# Tuning a nanobody against an EF-hand domain-containing protein

The target is an EF-hand domain-containing protein from candidate division MSBL1, possibly a single domain of it.

Target sequence: MGESEDQKRRKQEIIGKYHNKKMKEALEPLFQKFQKWKDGEVSHYELSDSIHECHKEMQRIYSIFNSSREFLMKLVEADDDMPFDRNGNRTD

Starting nanobody: QVQLQESGGGLVQAGGSLRLSCTYSGQILGLVGLGWFRQAPGKERETVATISVLSNRIQYADAVKGRFTISRDNAKDTVYLEMNSLKPEDTAVYYCASRSVDSPGNEYDNWGQGTQVTVSS

Structure prediction before any mutation:
Amino acid sequence: MGESEDQKRRKQEIIGKYHNKKMKEALEPLFQKFQKWKDGEVSHYELSDSIHECHKEMQRIYSIFNSSREFLMKLVEADDDMPFDRNGNRTD
Amino acid sequence: QVQLQESGGGLVQAGGSLRLSCTYSGQILGLVGLGWFRQAPGKERETVATISVLSNRIQYADAVKGRFTISRDNAKDTVYLEMNSLKPEDTAVYYCASRSVDSPGNEYDNWGQGTQVTVSS
């Protein structure tokens, strides 16, 4: 029995939420660094390093999310902050 | 396969500090857990500290809480163990290990070679 269209849609919605979560986590350190730079606490050299690090992290996220739907759902299931199993069922 | 390389072990006096490093590489897309484990002579290997790669949730063994800190540097693909207030009881070979998303029973399935930590009184 193959995957139903409803199961595919549910998994894609969860994967979208997961992508948003990972992007927020990647952007947050850069956001904090921009605030410190605006306040005169860090140099543009340190800010430039933070931009590079954020870009590398976003490239990793892009790589991960090119994986199959089934692999991504396994990652979702393994993430303590995500309340879904690999089949898209809630676990909370 | 994930490859793991530990460094930073050595001899230190009681009350001292040491920082262990573990660089991970290879097939890291399915990496979901990283941790530090230790084995003293004649004892079973025990968990020291773990970090969930996906959520960054951290757990410590009771014996090291407040003294040891696990952390990650994503830019360097490195996990650290900062060890403070070291005791002779902390003497062991320390291992870095990883857990993949496909690991049966949530087991740590890749292990480094280990680095010796010796705490003298």

The site is mostly helical, combining nonpolar residues (Ile64, Phe71, Leu75, Ala78) with charged ones (including Lys22, Arg60 and Lys74) beside an acidic loop, Asp79 to Asp81. Every structure and binding verdict here comes from computation, not experiment.

Numbering runs sequentially along each chain, without an antibody scheme. Edits are always to the nanobody, and each variant is compared with the parent, the best design so far.

## Variant 1: I58T

Ile58 lies in CDR2 of the starting nanobody, which cannot be reliably placed on the target. Is I58T an upgrade?

Prediction: Yes, an upgrade, and it becomes the parent. Thr58 makes no lasting contact, so any benefit is presumably indirect.

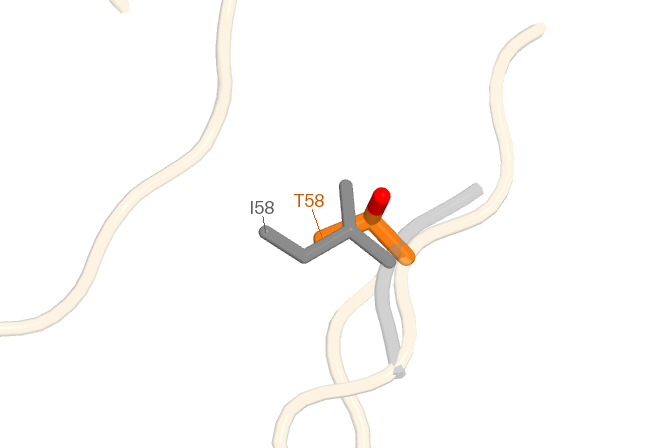
I58T has no target residue near enough to draw; close-ups show old side chains gray, new ones orange and target residues blue. Only one of the repeated predictions is pictured each time, with dashes for its possible hydrogen bonds; only those that persist from model to model count as bonds in the text.

## Variant 2: L29D/G30A/S52G

In CDR1, Leu29 grazes the target's Ser63, Ile64, Phe71 and Leu75, and Gly30 grazes Phe71. Ser52 in CDR2 brushes the target's Asp80. Should L29D/G30A/S52G be prioritized for making?

Prediction: No, expected binding falls. The pose becomes uncertain. Aspartate may suit that nonpolar patch poorly, but no edit is isolated.

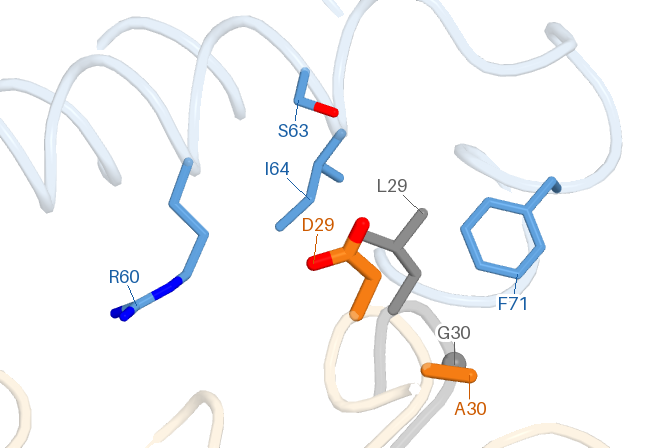
L29D and G30A with target Arg60, Ser63, Ile64 and Phe71.

## Variant 3: S52Y

Ser52 only skims the target's Asp80. Does S52Y tend to improve or spoil binding?

Prediction: It spoils it badly. No dependable pose remains, perhaps because a rigid ring cannot fit against the acidic loop.

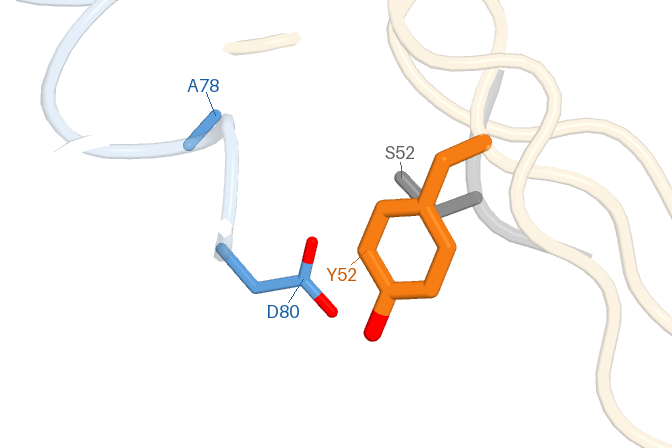
S52Y with target Ala78 and Asp80.

## Variant 4: S52N

The parent still has Ser52 and its faint contact with the target's Asp80. What does S52N do to complex formation?

Prediction: Complex formation is strongly favoured, and this becomes the parent. Asn52 hydrogen-bonds to the target's Ala78 backbone and rests against Asp80, while the nanobody's Ser55 now meets Asp81. The amide probably reaches a partner that serine is too short for.

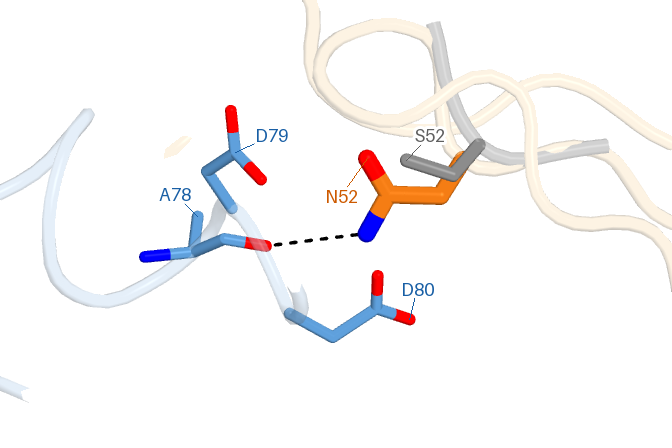
S52N with target Ala78, Asp79 and Asp80.

## Variant 5: E107L

Glu107 in CDR3 has no persistent partner on the target. How does binding shift, if at all, with E107L?

Prediction: It doesn't shift appreciably, and the parent stays. Leu107 also stays clear of the target, which likely explains the indifference.

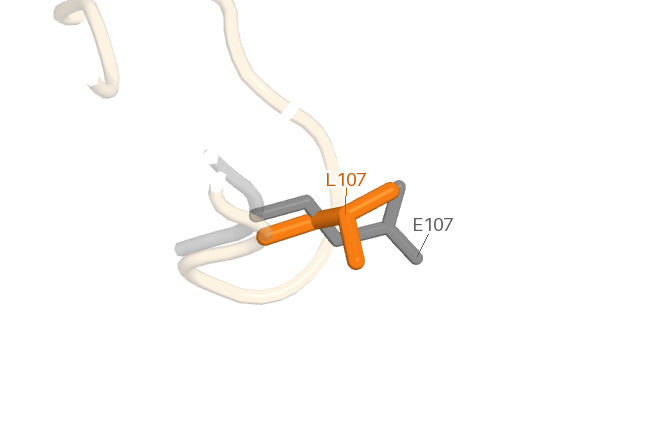
E107L, with no target residue near enough to draw.

## Variant 6: G30S/V32L/L54P

Gly30 brushes the target's Phe71, and Val32 sits against Ala78. Leu54 in CDR2 contacts the target's Leu75, Ala78 and Asp79, and its backbone hydrogen-bonds to Lys22. Does G30S/V32L/L54P leave binding unchanged?

Prediction: No, computed binding drops sharply. Ser30 leans on Phe71, Leu32 keeps Ala78, and Asn52 gains a hydrogen bond to Asp80. However, Pro54 loses Leu75, and three nanobody-to-target links vanish: Ser55 to Asp81, the Arg57 salt bridge to Asp80, and the Asn74 hydrogen bond to Arg60. Proline may distort CDR2, though the edits cannot be separated.

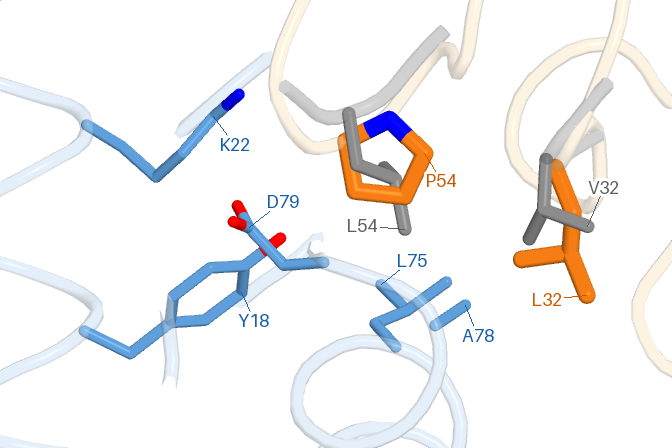
L54P and V32L with target Tyr18, Lys22, Leu75, Ala78 and Asp79.

## Variant 7: S55I

Ser55 in CDR2 hydrogen-bonds to the target's Asp80 and nestles against Asp81. Is S55I an upgrade?

Prediction: No, a large downgrade. The placement becomes unreliable. Isoleucine removes the hydroxyl and probably crowds the carboxylates with nonpolar bulk.

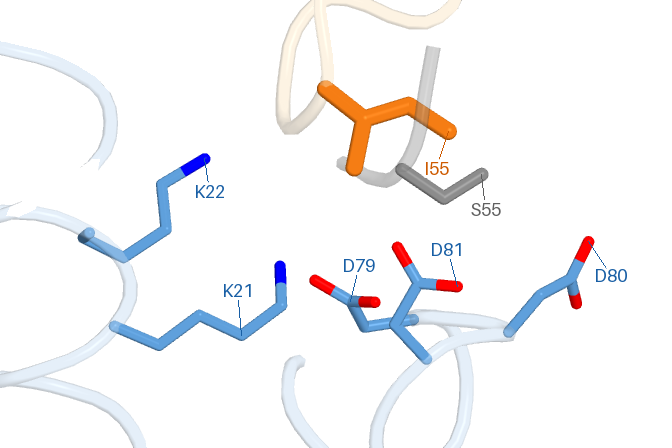
S55I with target Lys21, Lys22 and Asp79 to Asp81.

## Variant 8: I28T/V53T/S100D

Ile28, Val53 and Ser100, one in each CDR, make no consistent target contact. Does I28T/V53T/S100D deserve priority?

Prediction: Yes, expected binding rises, and this becomes the parent. The new, more polar residues make no consistent contact either, and a hydrogen bond from framework Asn74 to the target's Arg60 is lost. The contacts do not explain the gain.

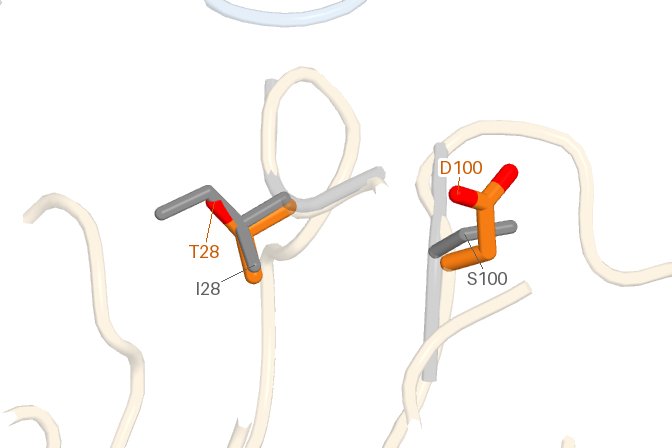
I28T and S100D, with no target residue near enough to draw.

## Variant 9: N52S/L54M/S55D

Asn52, Leu54 and Ser55 together engage the target's Lys22, Leu75 and Ala78 to Asp81. Does N52S/L54M/S55D improve or spoil binding?

Prediction: It spoils it severely. No clear pose survives. Losing the amide and placing aspartate beside an acidic loop are both plausible causes.

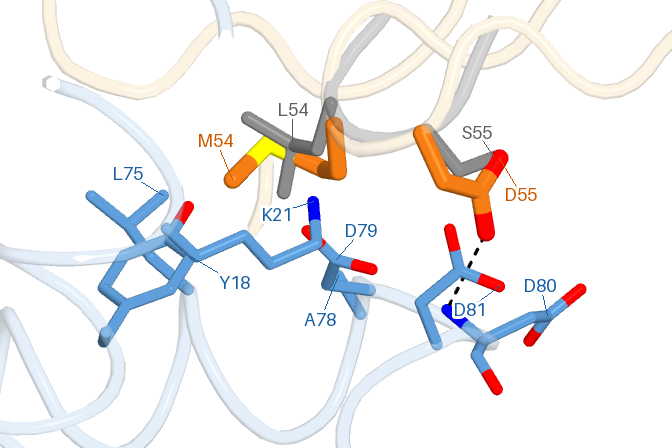
L54M and S55D with target Tyr18, Lys21, Leu75 and Ala78 to Asp81.

## Variant 10: L29F/S55R/R57K

Leu29 rests on the target's Ile64, Ser55 bonds to Asp80, and Arg57 in CDR2 forms salt bridges with Asp80 and Asp81. How does L29F/S55R/R57K affect complex formation?

Prediction: It is strongly disfavoured. The pose is no longer dependable. Added positive charge might seem to suit the loop, but fit may matter more; no single edit can be blamed.

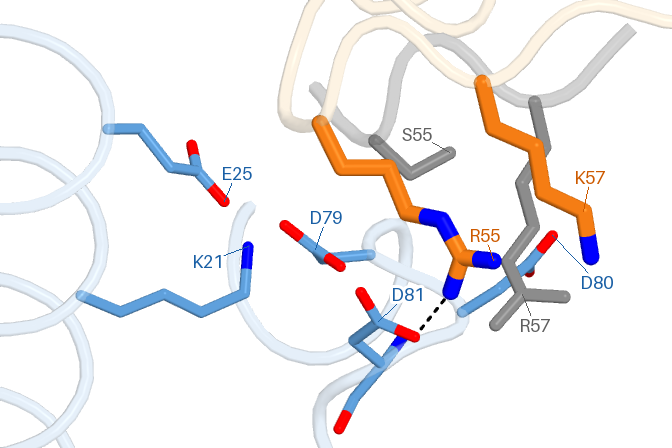
S55R and R57K with target Lys21, Glu25 and Asp79 to Asp81.

## Variant 11: G30E/S55H/V101I

Gly30 skims the target's Phe71, Ser55 holds Asp80 and Asp81, and Val101 in CDR3 lies against Phe71, Lys74 and Leu75. Which way, if any, does G30E/S55H/V101I shift binding?

Prediction: It shifts far downward. His55 still bonds to Asp80 and Ile101 adds a backbone hydrogen bond to the target's Arg86, but Glu30 finds no partner and the nanobody moves. Leu29 leaves Ile64, Asn52 and Arg57 loosen against Asp80, and Arg57 nears the target's like-charged Lys21. These changes probably outweigh the new bond.

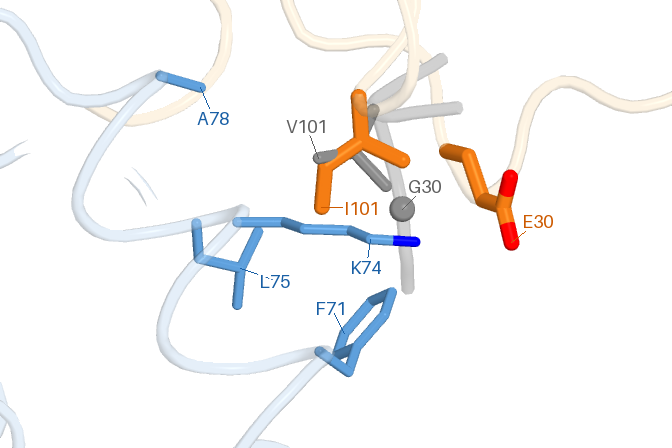
V101I and G30E with target Phe71, Lys74, Leu75 and Ala78.

## Variant 12: L54M

Leu54 sits against the target's Leu75, Ala78 and Asp79, its backbone bonded to Lys22. Does L54M leave binding unchanged?

Prediction: No, modelled binding goes down. Met54 keeps those contacts, but Asn52 no longer rests on Asp80. Leucine's compact, branched shape may seat the loop better.

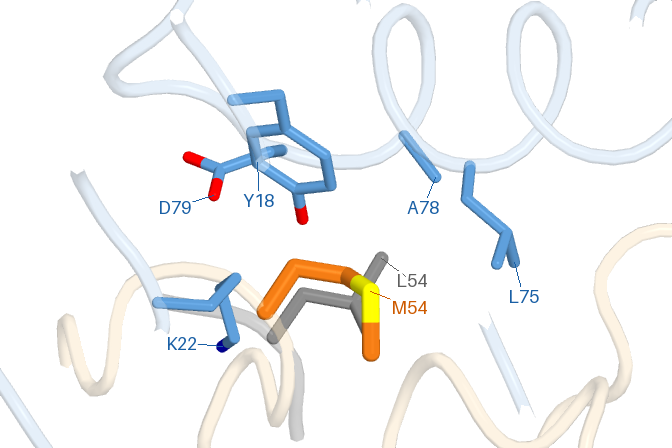
L54M with target Tyr18, Lys22, Leu75, Ala78 and Asp79.

## Variant 13: S55T

Ser55 offers its hydroxyl to the target's Asp80 and touches Asp81. Is S55T an upgrade?

Prediction: No, a major downgrade. Thr55 touches Asp79 and Asp80 but loses the hydrogen bond. Asn52 and Arg57 lose close contact with Asp80, as does Leu54 with Leu75. Even one extra methyl seems to unsettle CDR2.

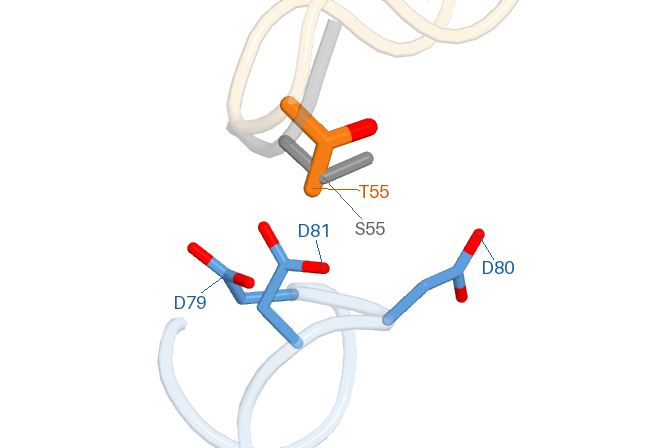
S55T with target Asp79, Asp80 and Asp81.

## Variant 14: N52F/S55E/R57K

Asn52, Ser55 and Arg57 all converge on the target's Asp80. Should N52F/S55E/R57K be prioritized?

Prediction: No, expected binding falls steeply. The nanobody cannot be placed with confidence. A bulky ring, a repelling charge and the loss of arginine's guanidinium group could each contribute.

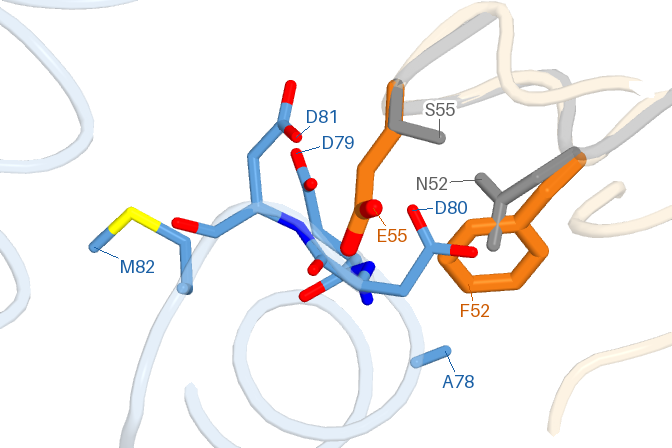
S55E and N52F, laid onto the parent's pose, with target Ala78 to Met82.

## Variant 15: L54F

Leu54 fits against the target's Leu75, Ala78 and Asp79. Would L54F improve or spoil binding?

Prediction: It spoils it badly. No trustworthy pose emerges. Phenylalanine is also nonpolar, so its size and rigidity are the likely problem.

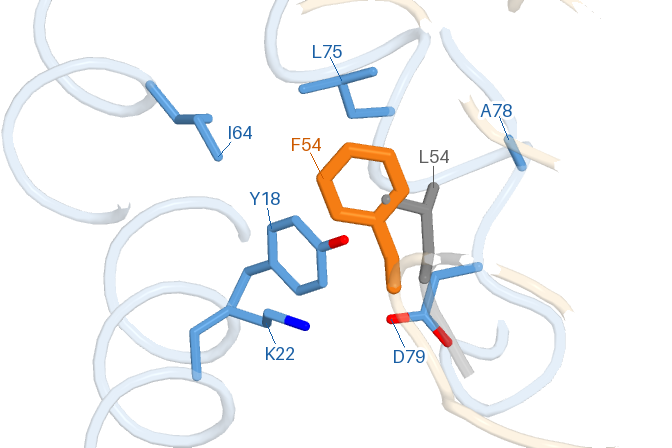
L54F with target Tyr18, Lys22, Ile64, Leu75, Ala78 and Asp79.

## Variant 16: L54Y/S55K/V101D

Leu54 and Val101 both touch the target's Leu75, while Ser55 bonds to Asp80. What does L54Y/S55K/V101D do to complex formation?

Prediction: It is heavily disfavoured. The pose is unresolved. Two CDR2 positions grow while a charge replaces valine at a largely nonpolar patch, and any of these could be responsible.

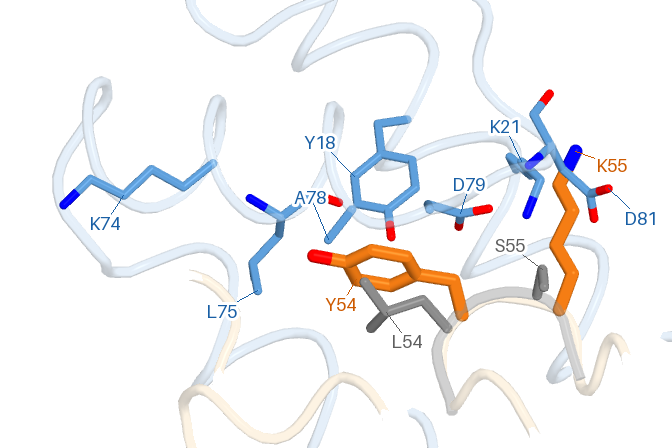
L54Y and S55K, laid onto the parent's pose, with target Tyr18, Lys21, Lys74, Leu75, Ala78, Asp79 and Asp81.

## Variant 17: N52R

Asn52 bonds to the target's Ala78 backbone and lies against Asp80. How does binding shift, if at all, with N52R?

Prediction: It shifts downward. Arg52 forms a salt bridge with Asp80, and the nanobody's Ala75 meets the target's Glu53. However, the Ala78 bond disappears, Leu29 leaves Ile64 and Ser55 leaves Asp81. Flexible arginine apparently fits where tyrosine struggled, yet its charge does not repay those losses.

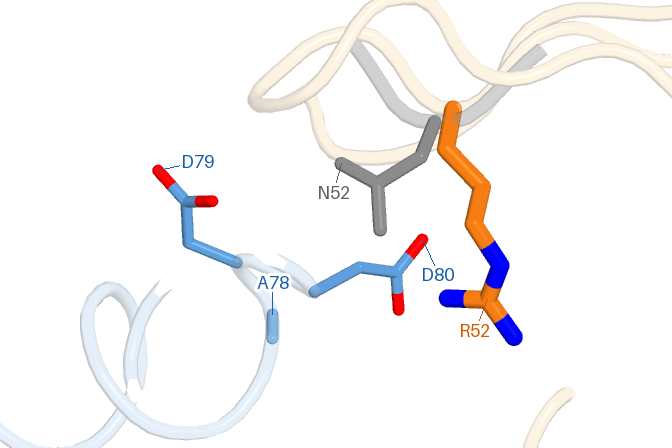
N52R with target Ala78, Asp79 and Asp80.

## Variant 18: V101M

Val101 contacts the target's Phe71, Lys74 and Leu75. Does V101M leave binding unchanged?

Prediction: No, computed binding declines. Met101 keeps the same partners, but Leu29 loses the target's Ile64. The longer chain may nudge the nanobody away.

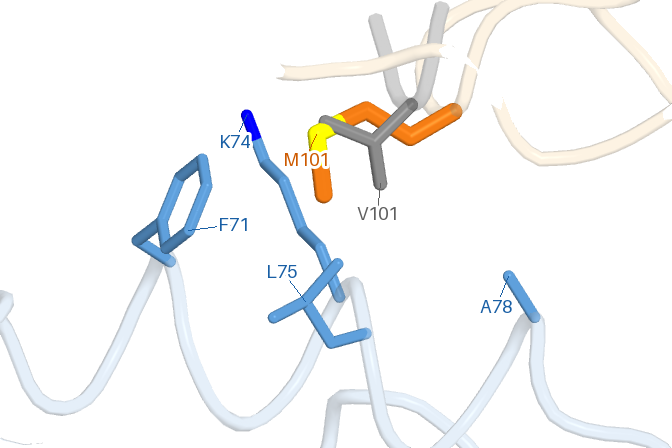
V101M with target Phe71, Lys74, Leu75 and Ala78.

## Variant 19: L29F/S55R/V101I

Leu29 touches the target's Ile64, Ser55 meets Asp80 and Asp81, and Val101 meets Phe71, Lys74 and Leu75. Is L29F/S55R/V101I an upgrade?

Prediction: No, a large downgrade. The placement is again uncertain. All three side chains grow, and Arg55 is a likely suspect because that position rejects even threonine.

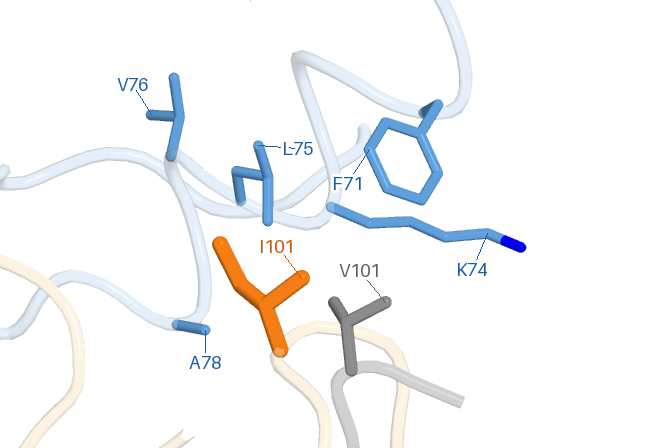
V101I, laid onto the parent's pose, with target Phe71, Lys74, Leu75, Val76 and Ala78.

## What this target wants

The best design is variant 8, carrying I28T/S52N/V53T/I58T/S100D. It has a confidently modelled interface and is predicted to bind far better than the start.

Final nanobody: QVQLQESGGGLVQAGGSLRLSCTYSGQTLGLVGLGWFRQAPGKERETVATINTLSNRTQYADAVKGRFTISRDNAKDTVYLEMNSLKPEDTAVYYCASRDVDSPGNEYDNWGQGTQVTVSS

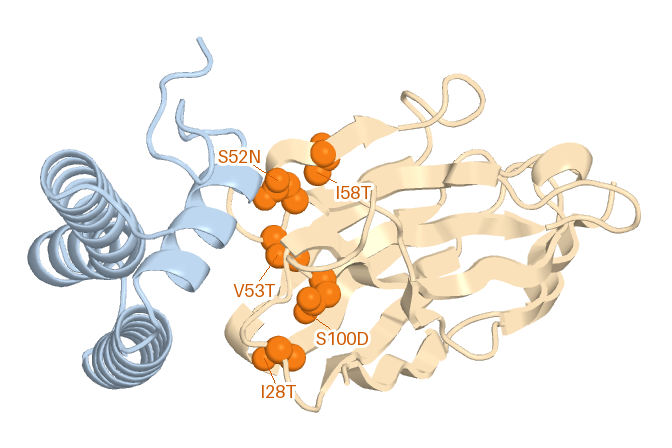
The final complex, with the target pale blue, the nanobody pale orange and side chains that differ from the start as orange spheres.

The predictions favour a closely fitted CDR2: Asn52 to bond with the target's Ala78 backbone, Leu54 against Leu75 and Ala78, tiny Ser55 to bond with Asp80, and Arg57 to pair with Asp80 and Asp81. Arg57 is never changed alone, so its case rests on its contacts.

Modest nonpolar side chains complete the fit: Leu29 on the target's Ile64, Val32 on Ala78, and Val101 on Phe71 and Leu75. Among untested positions, the nanobody's Asp77 and Asp102 form salt bridges with the target's Arg60 and Lys74 respectively, and Asn74 bonds to Glu57 and, through backbone, Arg60.

The predictions argue against aromatic rings at 52 or 54, methionine at 54 or 101, and any tested replacement of Ser55. Near the acidic loop, they favour precise size and hydrogen bonding over added bulk or charge.